Interviewer: The target is an ArnR1-like winged helix-turn-helix domain-containing protein from Nitrososphaeria, possibly just one domain of it: MAAVIRSQRSESKVKAKGYRTHYDCVYDALLYLKNQPIPLTKYRISTNKHTLTSLLSNQFIKPVTNKNLILNSEYTDVPHYTISPKGIEYIKRYESLKQLFTD

The starting design is an 86-residue minibinder: MSRRRRRLRRLREVIMRYFTNMSDAQFEVLLTLFGPYLRKINESGDGDDFSDEEYREAIELIVRIAQNEDESLDYVFDFARRILRR

Here is the predicted structure of the unmutated complex.
């Protein structure tokens, strides 16, 4: 039986942390999806489970119902997604806030 | 990262945490009335920090705006008057 060793970053130093927050990851995924010419499967939008869960639960991405939009996809039997109006608004609000917190 | 920069990043993170539950009106109030305060703190770079009380007040106001609709506007106005008054 292989033991999986998972090191947890110390969270007792509340302020010390990574350069990307969850909200940064959501933004990056939405911006990438918005810039694609075709709908994408969810793992092409993001490989991060927490990001995907947030995108779906907040309805920032929506499934494509018109299969003509995915006829040339190699995964036509798998759900494909586009950015929703709420996802577009997330991008806009994120960028507006970023301008207030320069540097 | 300086304490001031960590606190500013944390304020942004708190805003984005509650963003999905804010109406467009609440978000506009946040940017319009609370934004000048945030910009003033961000641009006061010769001071290393804003005070601990200012930081706690900013966090509390963001949460109240996100959790309360019309009552949050009164708190934002009161906060802005205190800070901008000198």
């Amino acid at each position: 039986m292989a033991a999986v060793i998972r090191s947890q970053r110390s969270e007792s130093k509340v302020k010390a942390k990574g350069y990307r927050t969850h909200y940064d990851c959501v933004y990056d995924a939405l911006l990438y999806l918005k810039n694609q010419p075709i709908p994408l499967t969810k793992y092409r939008i993001s490989t991060n489970k927490h990001t995907l869960t947030s995108l779906l639960s907040n309805q920032f991405i929506k499934p494509v119902t018109n299969k003509n939009l995915i006829l040339n996809s190699e995964y036509t039997d798998v759900p494909h997604y586009t950015i929703s109006p709420k996802g577009i608004e997330y991008i806009k609000r994120y960028e507006s806030l970023k301008q207030l917190f320069t540097d | 990262m300086s304490r001031r920069r960590r606190r500013l990043r944390r304020l942004r993170e708190v805003i984005m945490r509650y963003f999905t539950n804010m109406s467009d009106a609440q978000f506009e109030v946040l940017l319009t009335l609370f934004g000048p305060y945030l910009r003033k703190i961000n641009e006061s770079g010769d001071g290393d920090d804003f005070s601990d009380e200012e930081y706690r007040e900013a966090i509390e106001l963001i949460v109240r705006i996100a959790q309360n609709e019309d009552e949050s506007l009164d708190y934002v106005f009161d906060f802005a008057r205190r800070i901008l008054r000198r």

What does the site offer?

Designer: It is mostly helical. The target presents hydrophobic Leu97, Leu100 and Phe101, further rings at Tyr19, Tyr23, Phe60, Tyr90 and Tyr94, and charges including Asp24, Glu89, Arg93 and Asp103. All structures here, and all verdicts on whether an edit helps binding, are computed rather than measured.

Interviewer: What does the binder edit Leu38→Ile do?

Designer: It is a predicted gain, and becomes the running best. The starting design has no reliable placement on the target, whereas this one docks with Ile38, in helix 2, against target Phe101. The branching of isoleucine may fit that ring better.

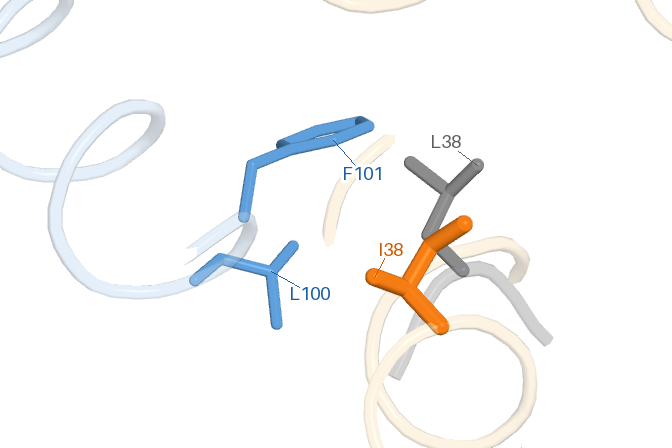
Leu38→Ile beside target Leu100 and Phe101, with the old side chain gray, the new one orange and target residues blue. Only one of the repeated predictions is pictured each time, with dashes for its possible hydrogen bonds; the text goes by what most predictions agree on, which may be fewer bonds.

Interviewer: And Arg12→Tyr, in helix 1?

Designer: It is predicted to be neutral, so arginine stays. Both side chains lie against target Phe101. Tyrosine adds a hydrogen bond to target Asp24, but binder Arg5 loses its salt bridge to target Asp103 and binder Arg17 leaves target Tyr23. These changes may cancel.

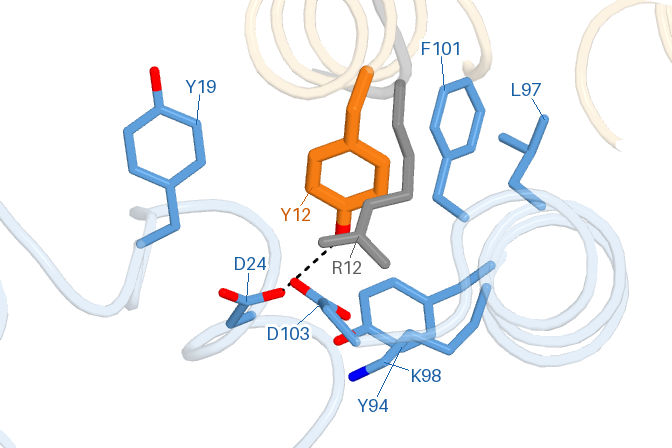
Arg12→Tyr with target Asp24, Phe101 and Asp103.

Interviewer: What about Arg9→Glu, Arg12→Tyr, Met16→Leu and Phe19→Tyr together?

Designer: The set underperforms the running best in silico. Beforehand, binder Arg9 meets target Tyr19, Arg12 meets Phe101, Met16 meets Tyr23 and Tyr94, and Phe19 meets Tyr90 and Arg93. With that whole stripe of helix 1 altered, docking becomes uncertain, and no single edit can be blamed.

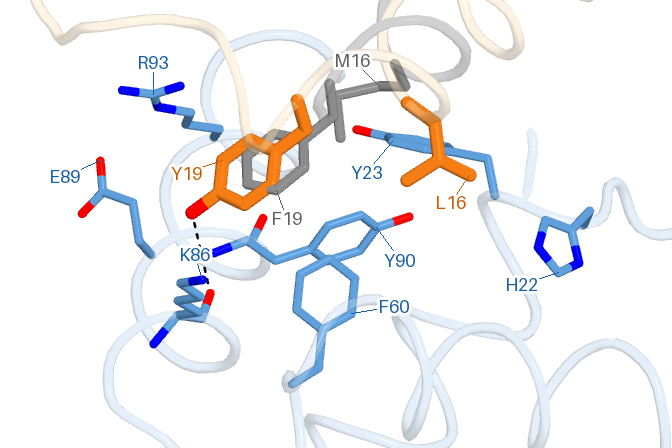
Phe19→Tyr and Met16→Leu with target Tyr23, Tyr90 and Arg93.

Interviewer: How do Leu8→Met, Ser23→Asp, Phe27→Leu and Asn42→Leu fare?

Designer: They bring a large predicted loss, with no dependable bound arrangement. In the running best, binder Ser23 and Asn42 only graze the target, Leu8 touches target Phe101, and Phe27 covers target Arg93, Ser96 and Leu97. Removing the ring at 27 is a plausible cause, but it is not isolated.

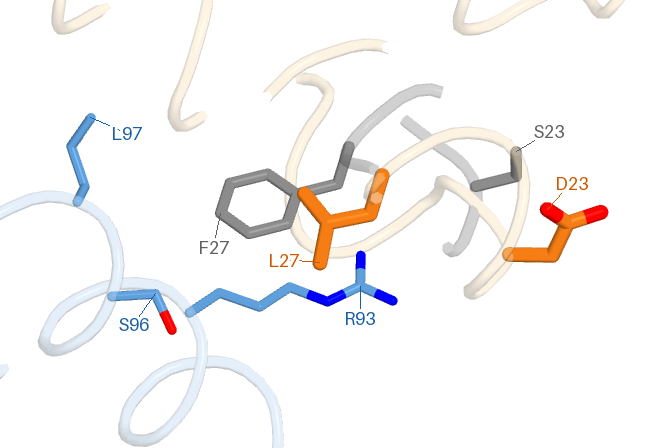
Phe27→Leu and Ser23→Asp with target Arg93, Ser96 and Leu97.

Interviewer: Arg17→Phe with Leu31→Arg?

Designer: The predicted effect is negative. Binder Arg17 rests on target Tyr23 and Leu31 brushes target Leu97 and Leu100, but the variant cannot be placed with confidence. A charge beside those leucines may be unwelcome, though either edit could be responsible.

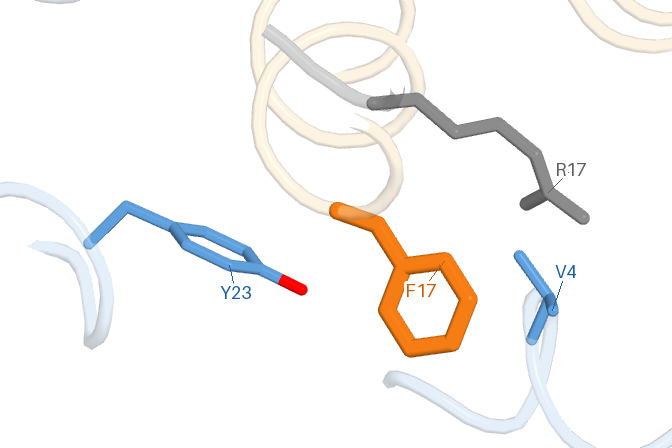
Arg17→Phe with target Val4 and Tyr23.

Interviewer: Leu11→Trp with Arg17→Tyr?

Designer: This pair is predicted to be deleterious. The original residues contact target Phe101 and Tyr23 respectively, and no clear docking survives their replacement. The new rings may be too bulky to sit against the target's own.

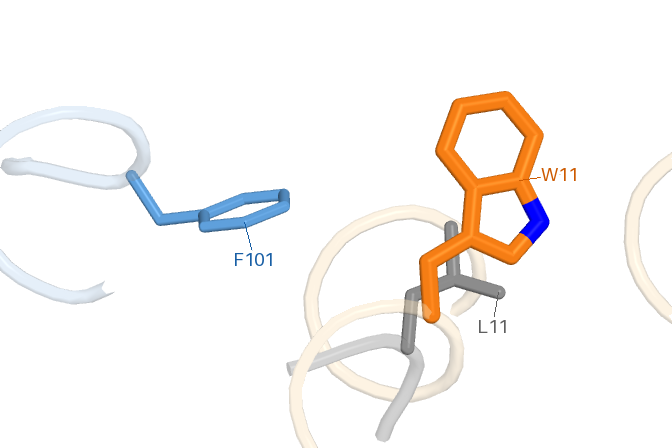
Leu11→Trp with target Phe101.

Interviewer: What happens with Glu13→Met and Met16→Phe?

Designer: The predicted effect is neutral, and neither is kept. Position 13 touches target Thr21 either way. Binder Phe16 retains target Tyr23 and Tyr94 and adds Leu97. Possibly offsetting that, binder Arg12 approaches the similarly charged target Lys98, and the contacts of binder Arg5 and Arg17 disappear again.

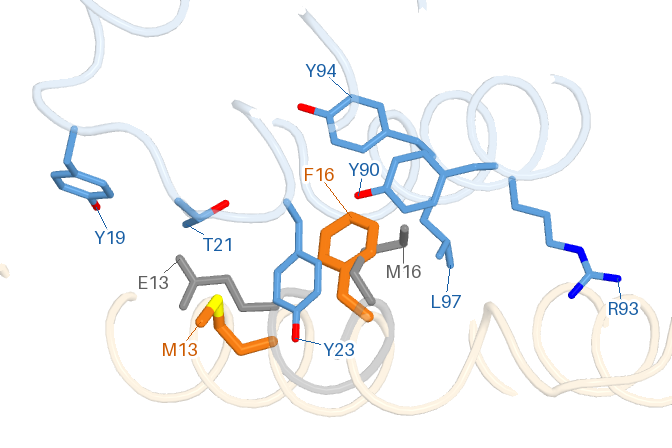
Met16→Phe and Glu13→Met with target Thr21, Tyr23, Tyr94 and Leu97.

Interviewer: And Arg9→His with Phe19→Arg?

Designer: That variant underperforms severely in silico and has no settled position. Binder Arg9 otherwise leans on target Tyr19, and binder Phe19 on target Tyr90 and Arg93. An arginine at 19 could repel Arg93, although the histidine may contribute too.

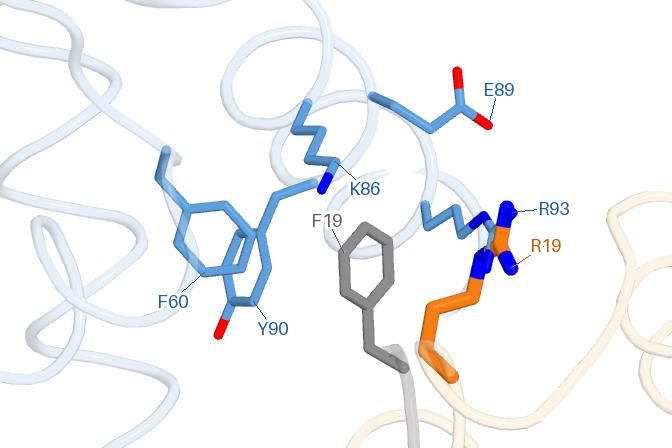
Phe19→Arg, overlaid on the earlier design's pose, with target Glu89, Tyr90 and Arg93.

Interviewer: Leu8→Val by itself?

Designer: It is a predicted loss. Leucine reaches target Phe101, while the valine variant has no trustworthy placement. Valine is shorter and less suited to helices, so it may fall short of the ring or unsettle helix 1.

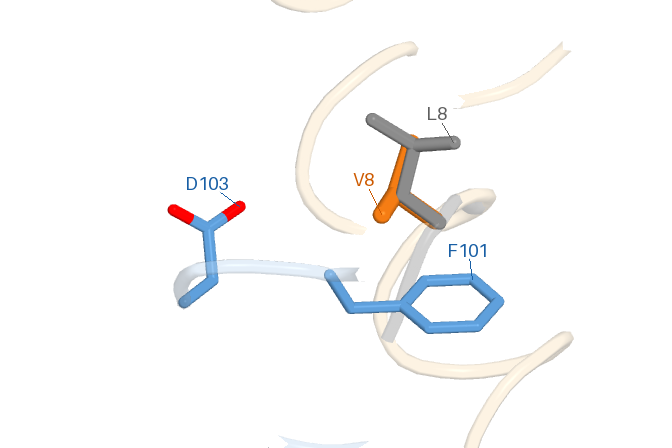
Leu8→Val, overlaid on the earlier design's pose, with target Phe101 and Asp103.

Interviewer: Phe19→Asp by itself?

Designer: The predicted effect is strongly negative. Phenylalanine lies against target Tyr90 and Arg93, with a backbone hydrogen bond to the latter. Aspartate might seem a natural partner for arginine, yet no convincing complex forms. The spot probably needs a longer, uncharged side chain to cover it.

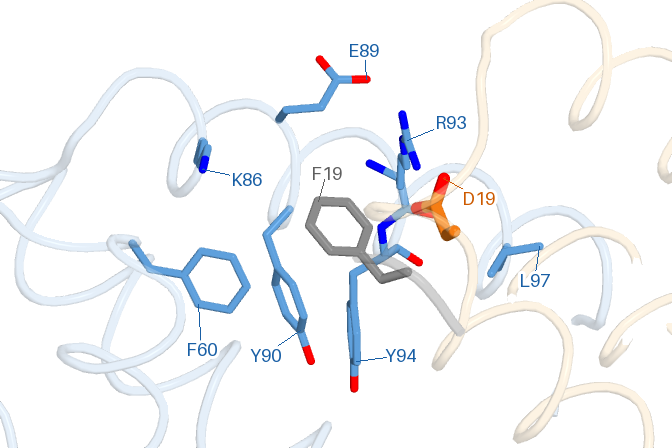
Phe19→Asp, overlaid on the earlier design's pose, with target Tyr90, Arg93 and Tyr94.

Interviewer: What about Glu13→Lys with Phe19→Tyr?

Designer: They underperform in silico. The old contacts with target Thr21, Tyr90 and Arg93 give way to uncertain docking. Both rounds with tyrosine at binder position 19 lose ground, hinting that its hydroxyl fits poorly, but neither tests it alone.

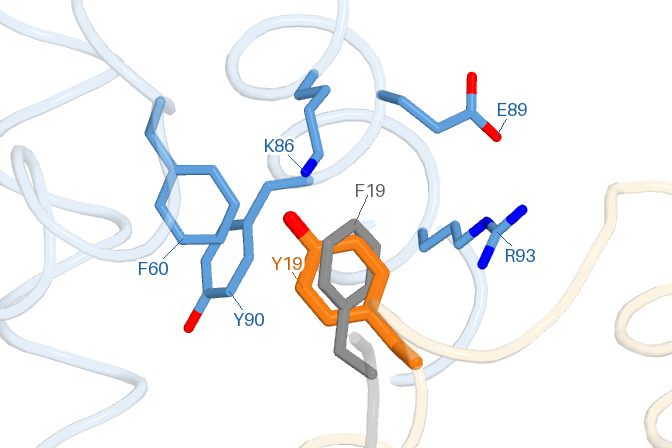
Phe19→Tyr with target Phe60, Tyr90 and Arg93.

Interviewer: Arg12→Lys?

Designer: There is no predicted gain or loss, so the running best still carries only Leu38→Ile. Lysine keeps the contact with target Phe101, as tyrosine does. Binder Arg5 and Arg17 again lose their partners, which suggests those contacts matter little.

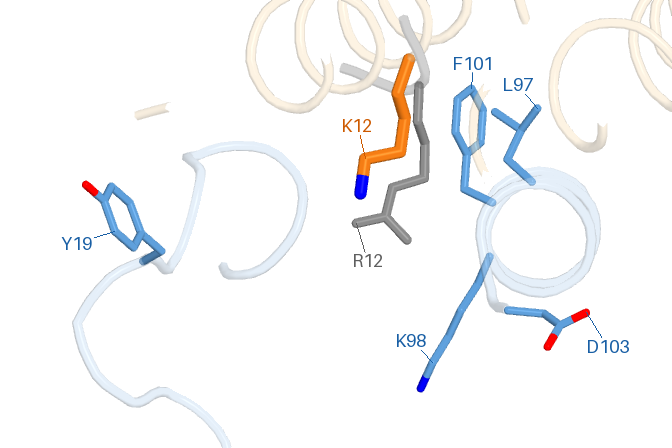
Arg12→Lys with target Lys98, Phe101 and Asp103.

Interviewer: How about Leu11→Phe, Phe19→Gln, Leu31→Ile and Asn42→Ser?

Designer: The set is predicted to be neutral and is not carried forward. Binder Phe11 still meets target Phe101, Ile31 settles against target Leu97, and Ser42 makes no lasting contact. Gln19 gives up target Tyr90 but stays on Arg93, adding a hydrogen bond. A ring at 19 thus appears dispensable, at least in this company.

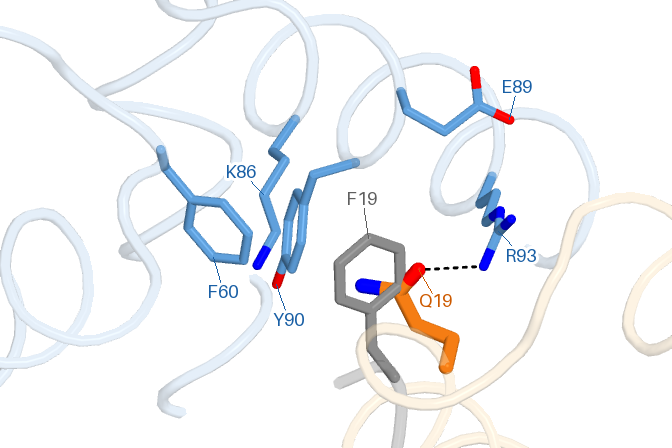
Phe19→Gln with target Tyr90 and Arg93.

Interviewer: Phe19→Met with Leu84→Arg?

Designer: This pair outperforms the running best in silico, and both edits are kept. Binder Met19 preserves the contacts with target Tyr90 and Arg93, including the backbone hydrogen bond, and also reaches Tyr94. Its flexible hydrophobic chain may follow the target helix better than a rigid ring. Position 84, in helix 4, has no stable target contact before or after, so methionine is the likelier cause, though unproven.

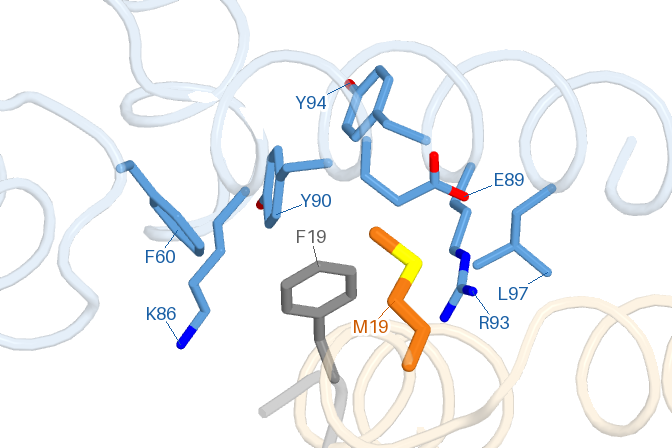
Phe19→Met with target Tyr90, Arg93 and Tyr94.

Interviewer: What does Glu13→Lys do alone?

Designer: Its predicted effect is neutral, and glutamate stays. Packing against target Thr21 is exchanged for a glancing touch on target Tyr23. Since a charge reversal is tolerated, this position probably contributes little.

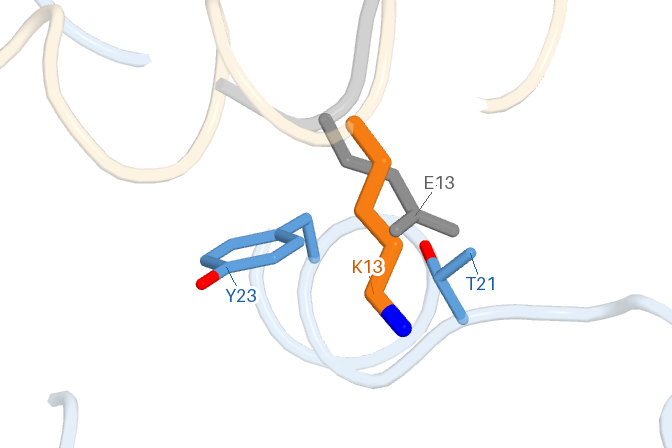
Glu13→Lys with target Thr21 and Tyr23.

Interviewer: And Thr20→Met?

Designer: It is predicted to be beneficial and joins the running best. Threonine, late in helix 1, touches only target Phe60, while methionine extends to Glu89 and Tyr90 as well. The longer nonpolar chain probably buries surface that threonine cannot reach.

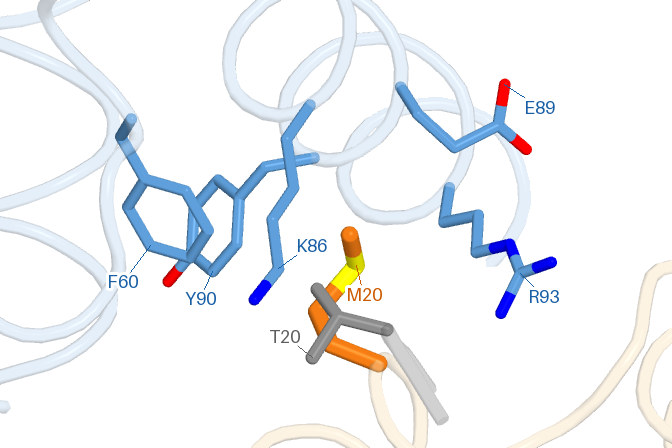
Thr20→Met with target Phe60, Glu89 and Tyr90.

Interviewer: What about Met16→Leu, Arg17→Lys, Tyr18→Asn and Val63→Arg?

Designer: Together they give a predicted gain, and all are kept. Like their predecessors, binder Leu16 contacts target Tyr23, Tyr94 and Leu97, and Lys17 contacts target Tyr23. Positions 18 and 63 have no consistent target contact either way. Binder Glu13 picks up target Tyr23, while Arg5 loses its salt bridge. The contacts do not explain this gain.

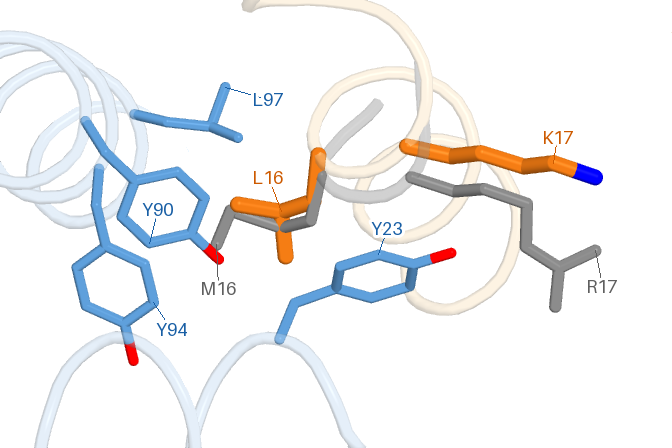
Met16→Leu and Arg17→Lys with target Tyr23, Tyr94 and Leu97.

Interviewer: Which design is best overall?

Designer: That one, which far outperforms the start in silico and has a confidently predicted interface. It carries Met16→Leu, Arg17→Lys, Tyr18→Asn, Phe19→Met, Thr20→Met, Leu38→Ile, Val63→Arg and Leu84→Arg.

Its sequence is: MSRRRRRLRRLREVILKNMMNMSDAQFEVLLTLFGPYIRKINESGDGDDFSDEEYREAIELIRRIAQNEDESLDYVFDFARRIRRR

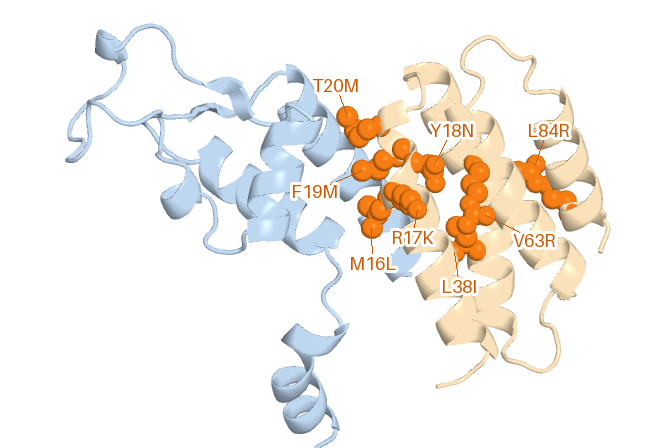
The whole final complex, target pale blue and binder pale orange, with side chains that differ from the start as orange spheres.

Interviewer: So what does this target want from a binder?

Designer: The predictions favor aliphatic side chains laid against its rings and leucines. Binder Leu11, Ile15 and Ile38 gather around target Phe101, and Leu16 spans target Tyr23, Tyr94 and Leu97. Long, flexible methionines at 19 and 20 share target Tyr90. Isoleucine at 38 and methionine at 20 have the clearest support, as each gives a predicted gain alone.

Polar contacts accompany this packing. Target Arg93 forms a salt bridge with binder Asp24 and a backbone hydrogen bond with binder Met22, and lies against binder Phe27. Binder Arg12 pairs with target Asp24, although positions 12 and 13 tolerate substitution in earlier designs.

The predictions argue most directly against aspartate at 19 and valine at 8. With less certainty, because the edits come in groups, they also disfavor arginine or tyrosine at 19, rings at 17, tryptophan at 11, arginine at 31, and replacing Arg9 or Phe27.